Biochemist: This site on the DNA mismatch endonuclease Vsr mixes exposed aromatic rings with lysines and arginines. How does a minibinder cover greasy surface amid so much positive charge?

Target: MALVKGKNTKPELFVQGIVSELRFRFDTHGANVPGRPDLVFARRRKVIFVHGCFWHRHGRPGCWRSRLPKTRLDFWQPKLAANVTRDRKVGRQLRKDGWKALVIWECEAIPKNRTVLARKIQKFLRA

Starting binder: MTLDEKEDEVHKILDNIASEIKNEIDEKYEKTGDKKAYDKATDALFEEFANAQERADKIFDILIKLQ

Predicted starting complex, target first:
């Protein structure tokens, strides 16, 4: 994983900026938390995942980023299904361990949604 | 590091590279609105990625047989 700049993607940085502006402290080192969440709020026992819409199969109508491949479905359908299955397992384990989780999709983490997203995050973290 | 662990690492590297390229394709589409170019680039990425992982899998199959 050292070969990838990947943990701080543009959507992750956008979400981190909102969380910081709301004055919540977080850790991005979730190695010991199921699913290695993008943001960990340890004292609140809450986590936020910032999901890529293609890789995690965002099922919202109108999400063009999640378009299924037109070719090689013999390869892609099992691979993407396995990601969805893993996401479900991670969710169950988090609940079993007493964590609450919020999923933010990369298509939601855009400037025009900043106000709505900040309100969603604040409500989640304060609940 | 076992062969299984090495294979997993190769898969992670391939996934990360594909994700970075997909993000660049998405960003260009957001700037240009050129759906034809977006569809062409994403289809090419998905096909080449699938082929690359299959080739890596075949290489690991060969190595496992030598053990």
């Amino acid at each position: 994983m050292a070969l990838v700049k990947g943990k701080n993607t543009k959507p992750e940085l956008f979400v981190q900026g909102i969380v910081s502006e709301l004055r919540f402290r977080f850790d991005t080192h979730g190695a010991n938390v199921p699913g290695r969440p993008d943001l960990v709020f340890a004292r609140r026992r809450k986590v936020i995942f910032v999901h890529g819409c293609f890789w995690h199969r965002h099922g919202r109508p109108g999400c063009w980023r999640s378009r299924l491949p037109k070719t090689r479905l013999d390869f892609w359908q099992p691979k993407l299904a396995a990601n969805v299955t893993r996401d479900r397992k991670v969710g169950r384990q988090l609940r079993k361990d007493g964590w609450k989780a919020l999923v933010i999709w990369e298509c939601e983490a855009i400037p025009k949604n900043r106000t709505v997203l900040a309100r969603k995050i604040q409500k989640f973290l304060r609940a | 590091m076992t062969l299984d662990e090495k294979e997993d690492e190769v898969h992670k590297i391939l996934d990360n590279i594909a994700s970075e390229i997909k993000n660049e394709i998405d960003e260009k589409y957001e700037k240009t609105g050129d759906k034809k170019a977006y569809d062409k680039a994403t289809d090419a990425l998905f096909e080449e990625f699938a082929n690359a992982q299959e080739r890596a899998d075949k290489i690991f199959d060969i190595l496992i047989k030598l053990q």

Structural biologist: It lays two helices across the target's F54, W55, W64, F75 and W76, with acidic side chains meeting the target's K10, R65, R67, R72 and K79. All structures and effects on binding here are predictions, not measurements.

Biochemist: What does T42→L + F46→M do in the binder's second helix?

Structural biologist: Computed binding goes up, making this mutant the incumbent. L42 gives up a hydrogen bond to the target's R67, while M46 keeps phenylalanine's contacts with the target's F54, P69 and W76. Flexible methionine may fit better among those rings, but neither change is tested alone.

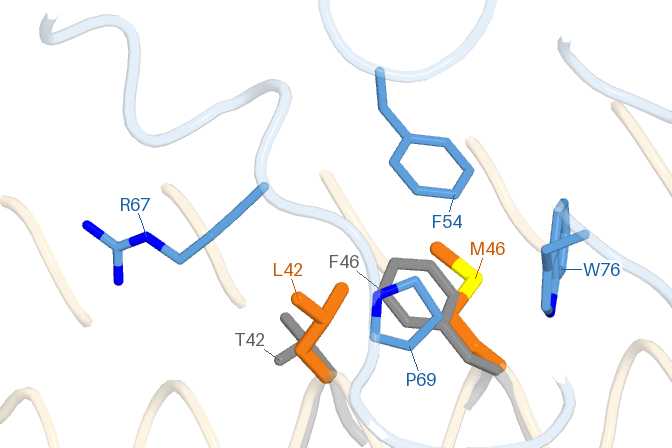
T42→L and F46→M beside the target's F54, R67, P69 and W76, with old side chains gray, new ones orange and target residues blue. Each close-up shows one of several predicted models, with close polar atoms joined by dashes; the text goes by what most predictions agree on, which may be fewer bonds.

Biochemist: And M1→I + S19→V?

Structural biologist: Computed binding holds level, so the incumbent stays. Binder position 1 makes no lasting contact, and valine rests against the target's W55 as serine does.

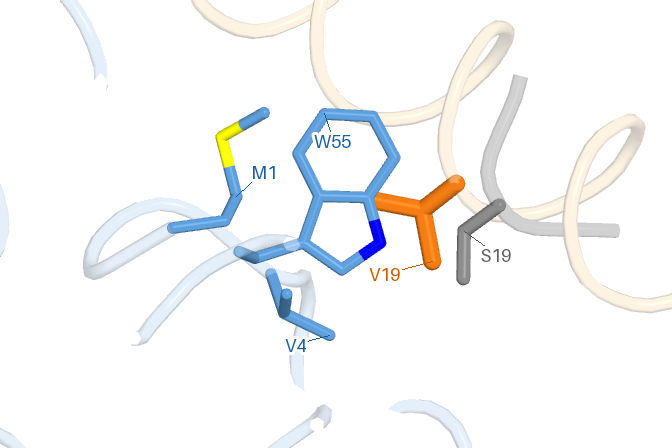
S19→V with the target's M1, V4 and W55.

Biochemist: What about S19→L + F49→V?

Structural biologist: Computed binding hardly moves. Leucine still meets the target's W55. The smaller V49 keeps the target's W76 but loses F75 and K79, so the full ring seems dispensable in this pairing. Neither change is kept.

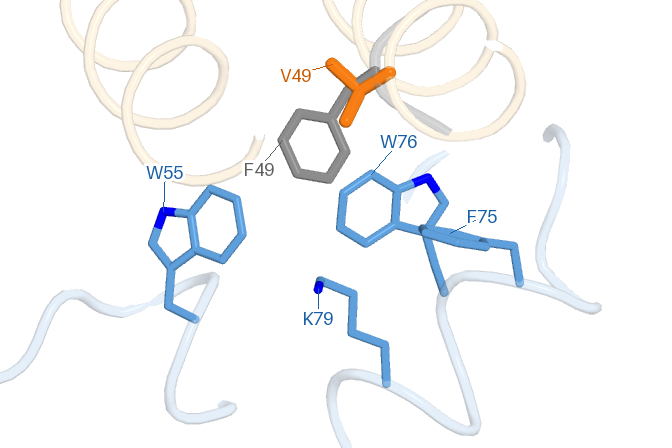
F49→V with the target's W55, F75, W76 and K79.

Biochemist: K6→R + E47→Q?

Structural biologist: No real shift in computed binding, and no new incumbent. Binder position 6 lies off the interface, and glutamine leans on the target's R72 as glutamate does, apparently without needing the charge.

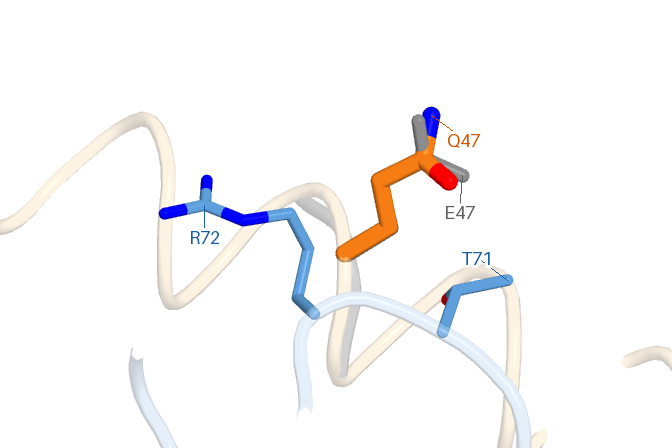
E47→Q with the target's T71 and R72.

Biochemist: How does K22→R + E30→N fare in the first helix?

Structural biologist: Computed binding goes down sharply. R22 preserves lysine's contacts with the target's F54 and R65 backbone. Short, neutral N30, however, loses the salt bridge to R65 and only grazes the target's W64. That is the likelier cost, even though the binder's D26 now pairs with R65.

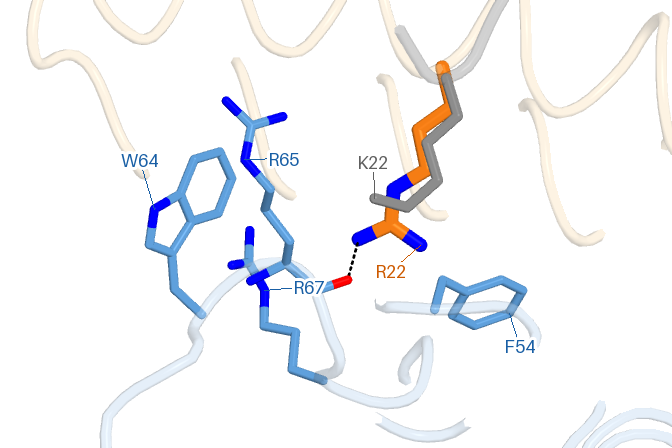
K22→R with the target's F54, W64, R65 and R67.

Biochemist: L42→M + E47→Y?

Structural biologist: The mutant ties on computed binding and is set aside. Methionine, like leucine, just brushes the target's R67, and tyrosine takes over the contact with the target's R72 to no evident benefit.

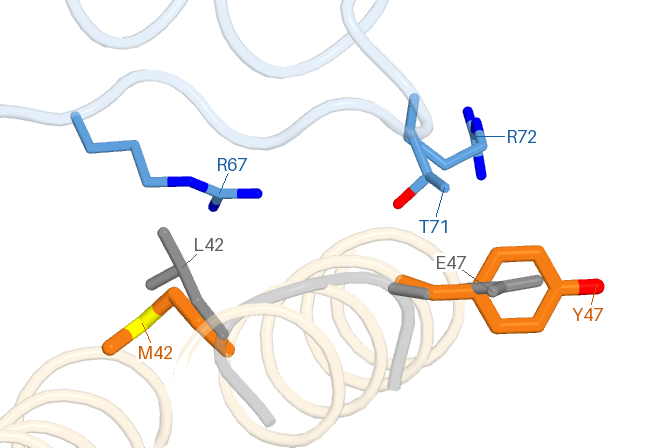
L42→M and E47→Y with the target's R67, T71 and R72.

Biochemist: And M46→L + Q53→Y?

Structural biologist: Computed binding is about the same, so the incumbent stands. Leucine reproduces methionine's hydrophobic contacts. Y53 trades a hydrogen bond with the target's K79 for packing against it and still touches the target's F75, while the binder's F49 loses both.

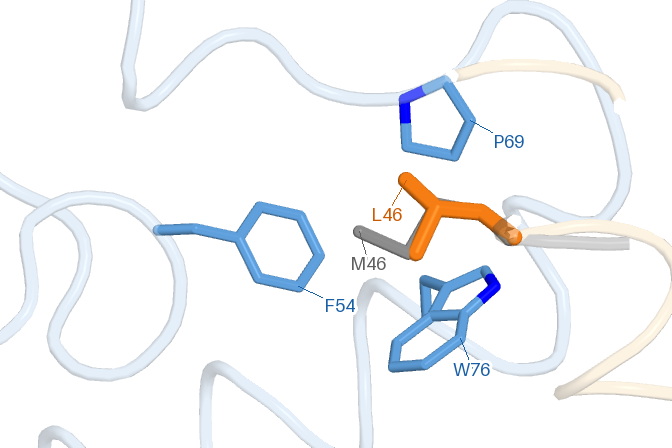
M46→L with the target's F54, P69 and W76.

Biochemist: What happens with K6→V + D26→Y?

Structural biologist: A steep fall in computed binding. Binder position 6 still touches nothing. Tyrosine removes a negative charge near the target's E106 and lies against its W64 and R65, but the binder's E30 loses its hold on those two. The ring probably displaces a more valuable interaction.

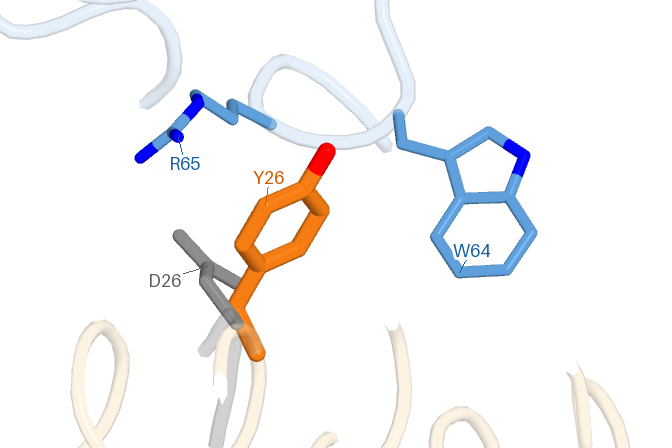
D26→Y with the target's W64 and R65.

Biochemist: M46→V + A50→V?

Structural biologist: Computed binding goes far down, and no reliable binding mode emerges. In the incumbent, A50 sits against the target's R72 and F75. Branched valine might crowd that spot, or fall short of the rings M46 reaches, but there are no trustworthy contacts to tell us.

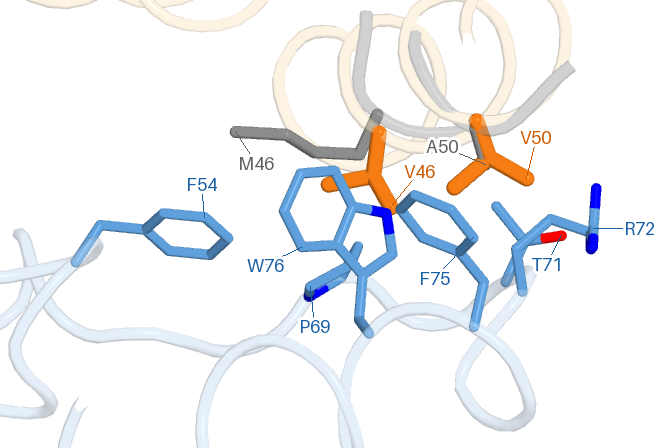
M46→V and A50→V laid onto the incumbent's pose, with the target's F54, P69, T71, R72, F75 and W76.

Biochemist: E7→K + D15→E?

Structural biologist: Up goes computed binding, and this becomes the incumbent. The binder's K7 has no steady partner. E15 keeps the salt bridge to the target's K79 and also touches its W55, which gains a contact from the binder's F49 and a hydrogen bond from S19 in place of packing. That may help, though the credit cannot be divided.

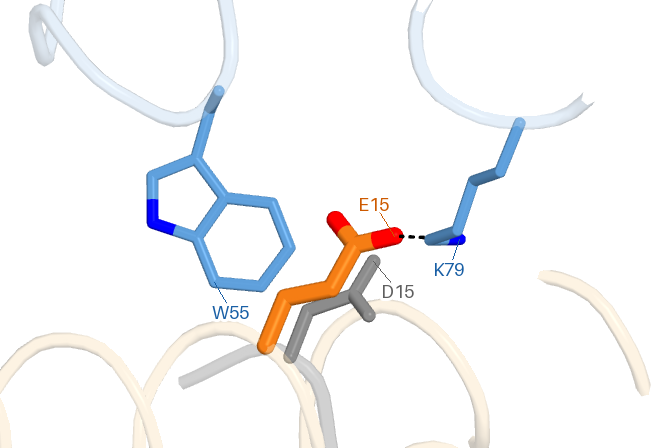
D15→E with the target's W55 and K79.

Biochemist: What about A18→D + M46→Q?

Structural biologist: Computed binding drops a long way, and the binder docks differently. D18 leaves the target's W55 and barely reaches W64 and R65. Q46 abandons the target's F54, P69 and W76 for W64, R67 and the L68 backbone. Polar groups presumably suit the original nonpolar sites poorly, though either change could be responsible.

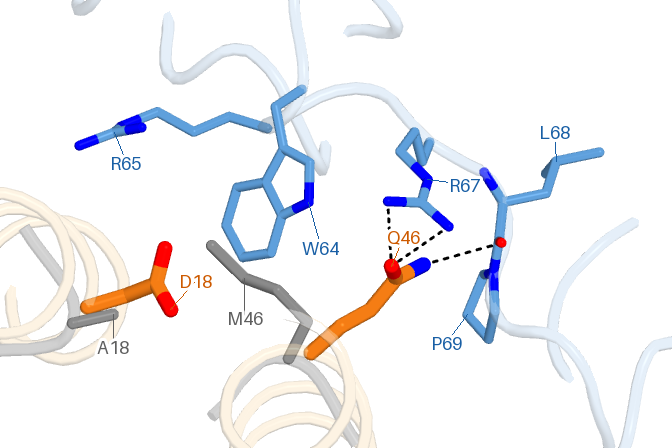
A18→D and M46→Q, with the old binder laid onto the new pose, beside the target's W64, R65, R67, L68 and P69.

Biochemist: E9→Q + Y29→F?

Structural biologist: Computed binding is essentially unchanged, as is the incumbent. Binder position 9 has no regular contact, and F29 meets the target's W64 as tyrosine does, suggesting the hydroxyl adds little.

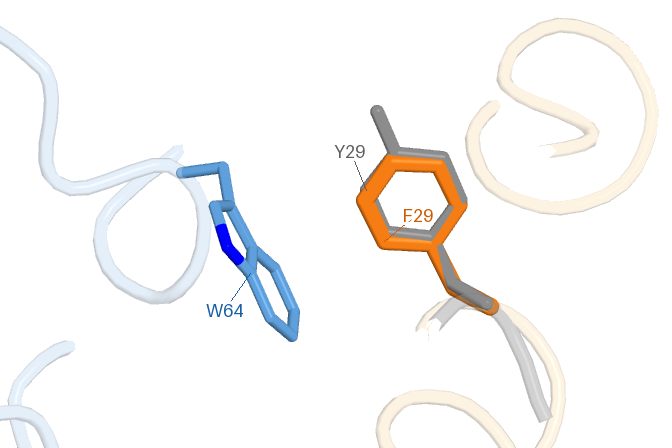
Y29→F with the target's W64.

Biochemist: D26→F + E27→D?

Structural biologist: Here computed binding goes down. The shorter D27 loses the salt bridge to the target's K10. F26 lies on the target's W64 and R65, and as with tyrosine there, the binder's E30 loses its bridge to R65. The binder's Y29 also leaves W64. A new bridge from its K22 to the target's E106 apparently cannot compensate.

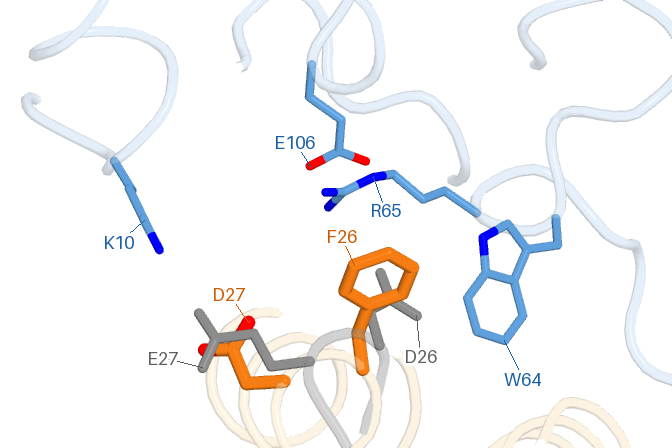
D26→F and E27→D with the target's K10, W64, R65 and E106.

Biochemist: E9→L + I13→V?

Structural biologist: Computed binding stays put, and neither change carries forward. Neither binder position holds a contact with the target, before or after.

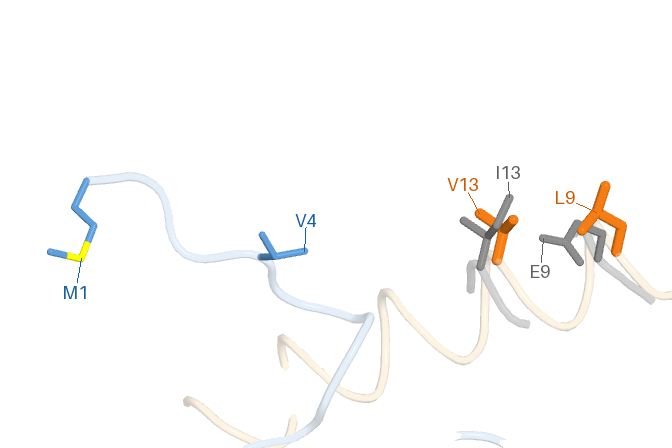
E9→L and I13→V with the target's M1 and V4.

Biochemist: F49→Y + A50→K?

Structural biologist: Computed binding falls heavily. K50 brings positive charge beside the target's R72. Y49 leaves the target's F75 and hydrogen-bonds to K79, which loses its salt bridge with the binder's E15. The binder's M46 also loses its backbone hydrogen bond to the target's W76. Repulsion and competition for K79 are both plausible causes.

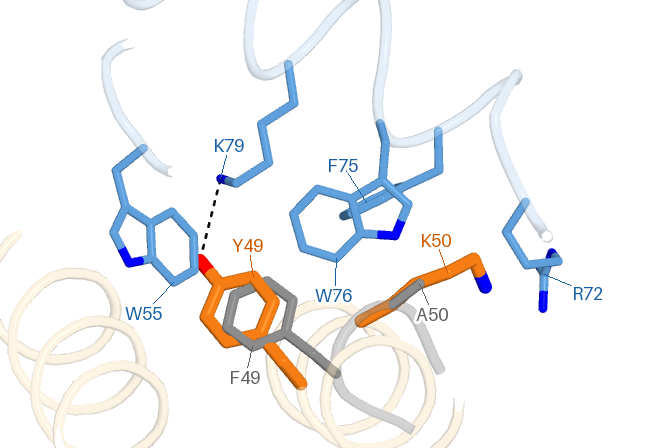
F49→Y and A50→K with the target's W55, R72, F75, W76 and K79.

Biochemist: E15→D + Y29→F?

Structural biologist: There is little difference in computed binding, and the incumbent remains. D15 keeps both the target's W55 and K79, and F29 keeps its W64. The binder's S19 returns from hydrogen bonding to packing on W55. So glutamate's extra length seems inessential, leaving the gain from E7→K + D15→E largely unexplained.

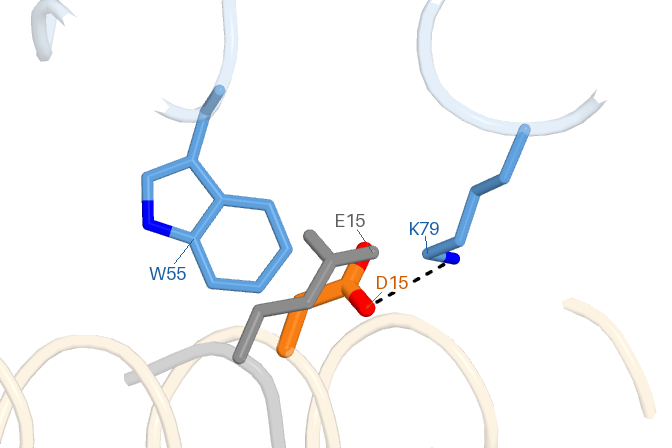
E15→D with the target's W55 and K79.

Biochemist: Which design comes out best?

Structural biologist: The one carrying E7→K + D15→E + T42→L + F46→M. Its computed binding is far above the start's, and its interface is confidently predicted.

Final binder: MTLDEKKDEVHKILENIASEIKNEIDEKYEKTGDKKAYDKALDALMEEFANAQERADKIFDILIKLQ

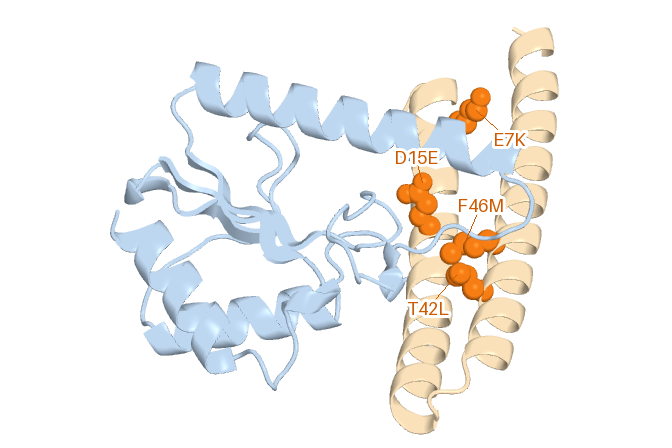
The final complex, with the target pale blue, the binder pale orange and side chains that differ from the start as orange spheres.

Biochemist: So what does this target want?

Structural biologist: The predictions favor a nonpolar center: methionine or leucine at binder position 46 against the target's F54, P69 and W76, a hydrophobic residue at 49, and alanines at 18 and 50. Around it, they favor acids that reach the target's positive charges, especially the binder's E30 to R65, along with E27 to K10 and either acid at 15 to K79. The binder's D39 and E54 pair with the target's R67 and R72, though neither is varied. Tyrosine or phenylalanine serves at 29, against the target's W64.

They argue against rings at binder position 26, shorter side chains at 27 or 30, polar replacements at 18 and 46, valines at 46 and 50, and tyrosine at 49 with lysine at 50. Each warning comes from paired changes, so blame for any single residue is an inference.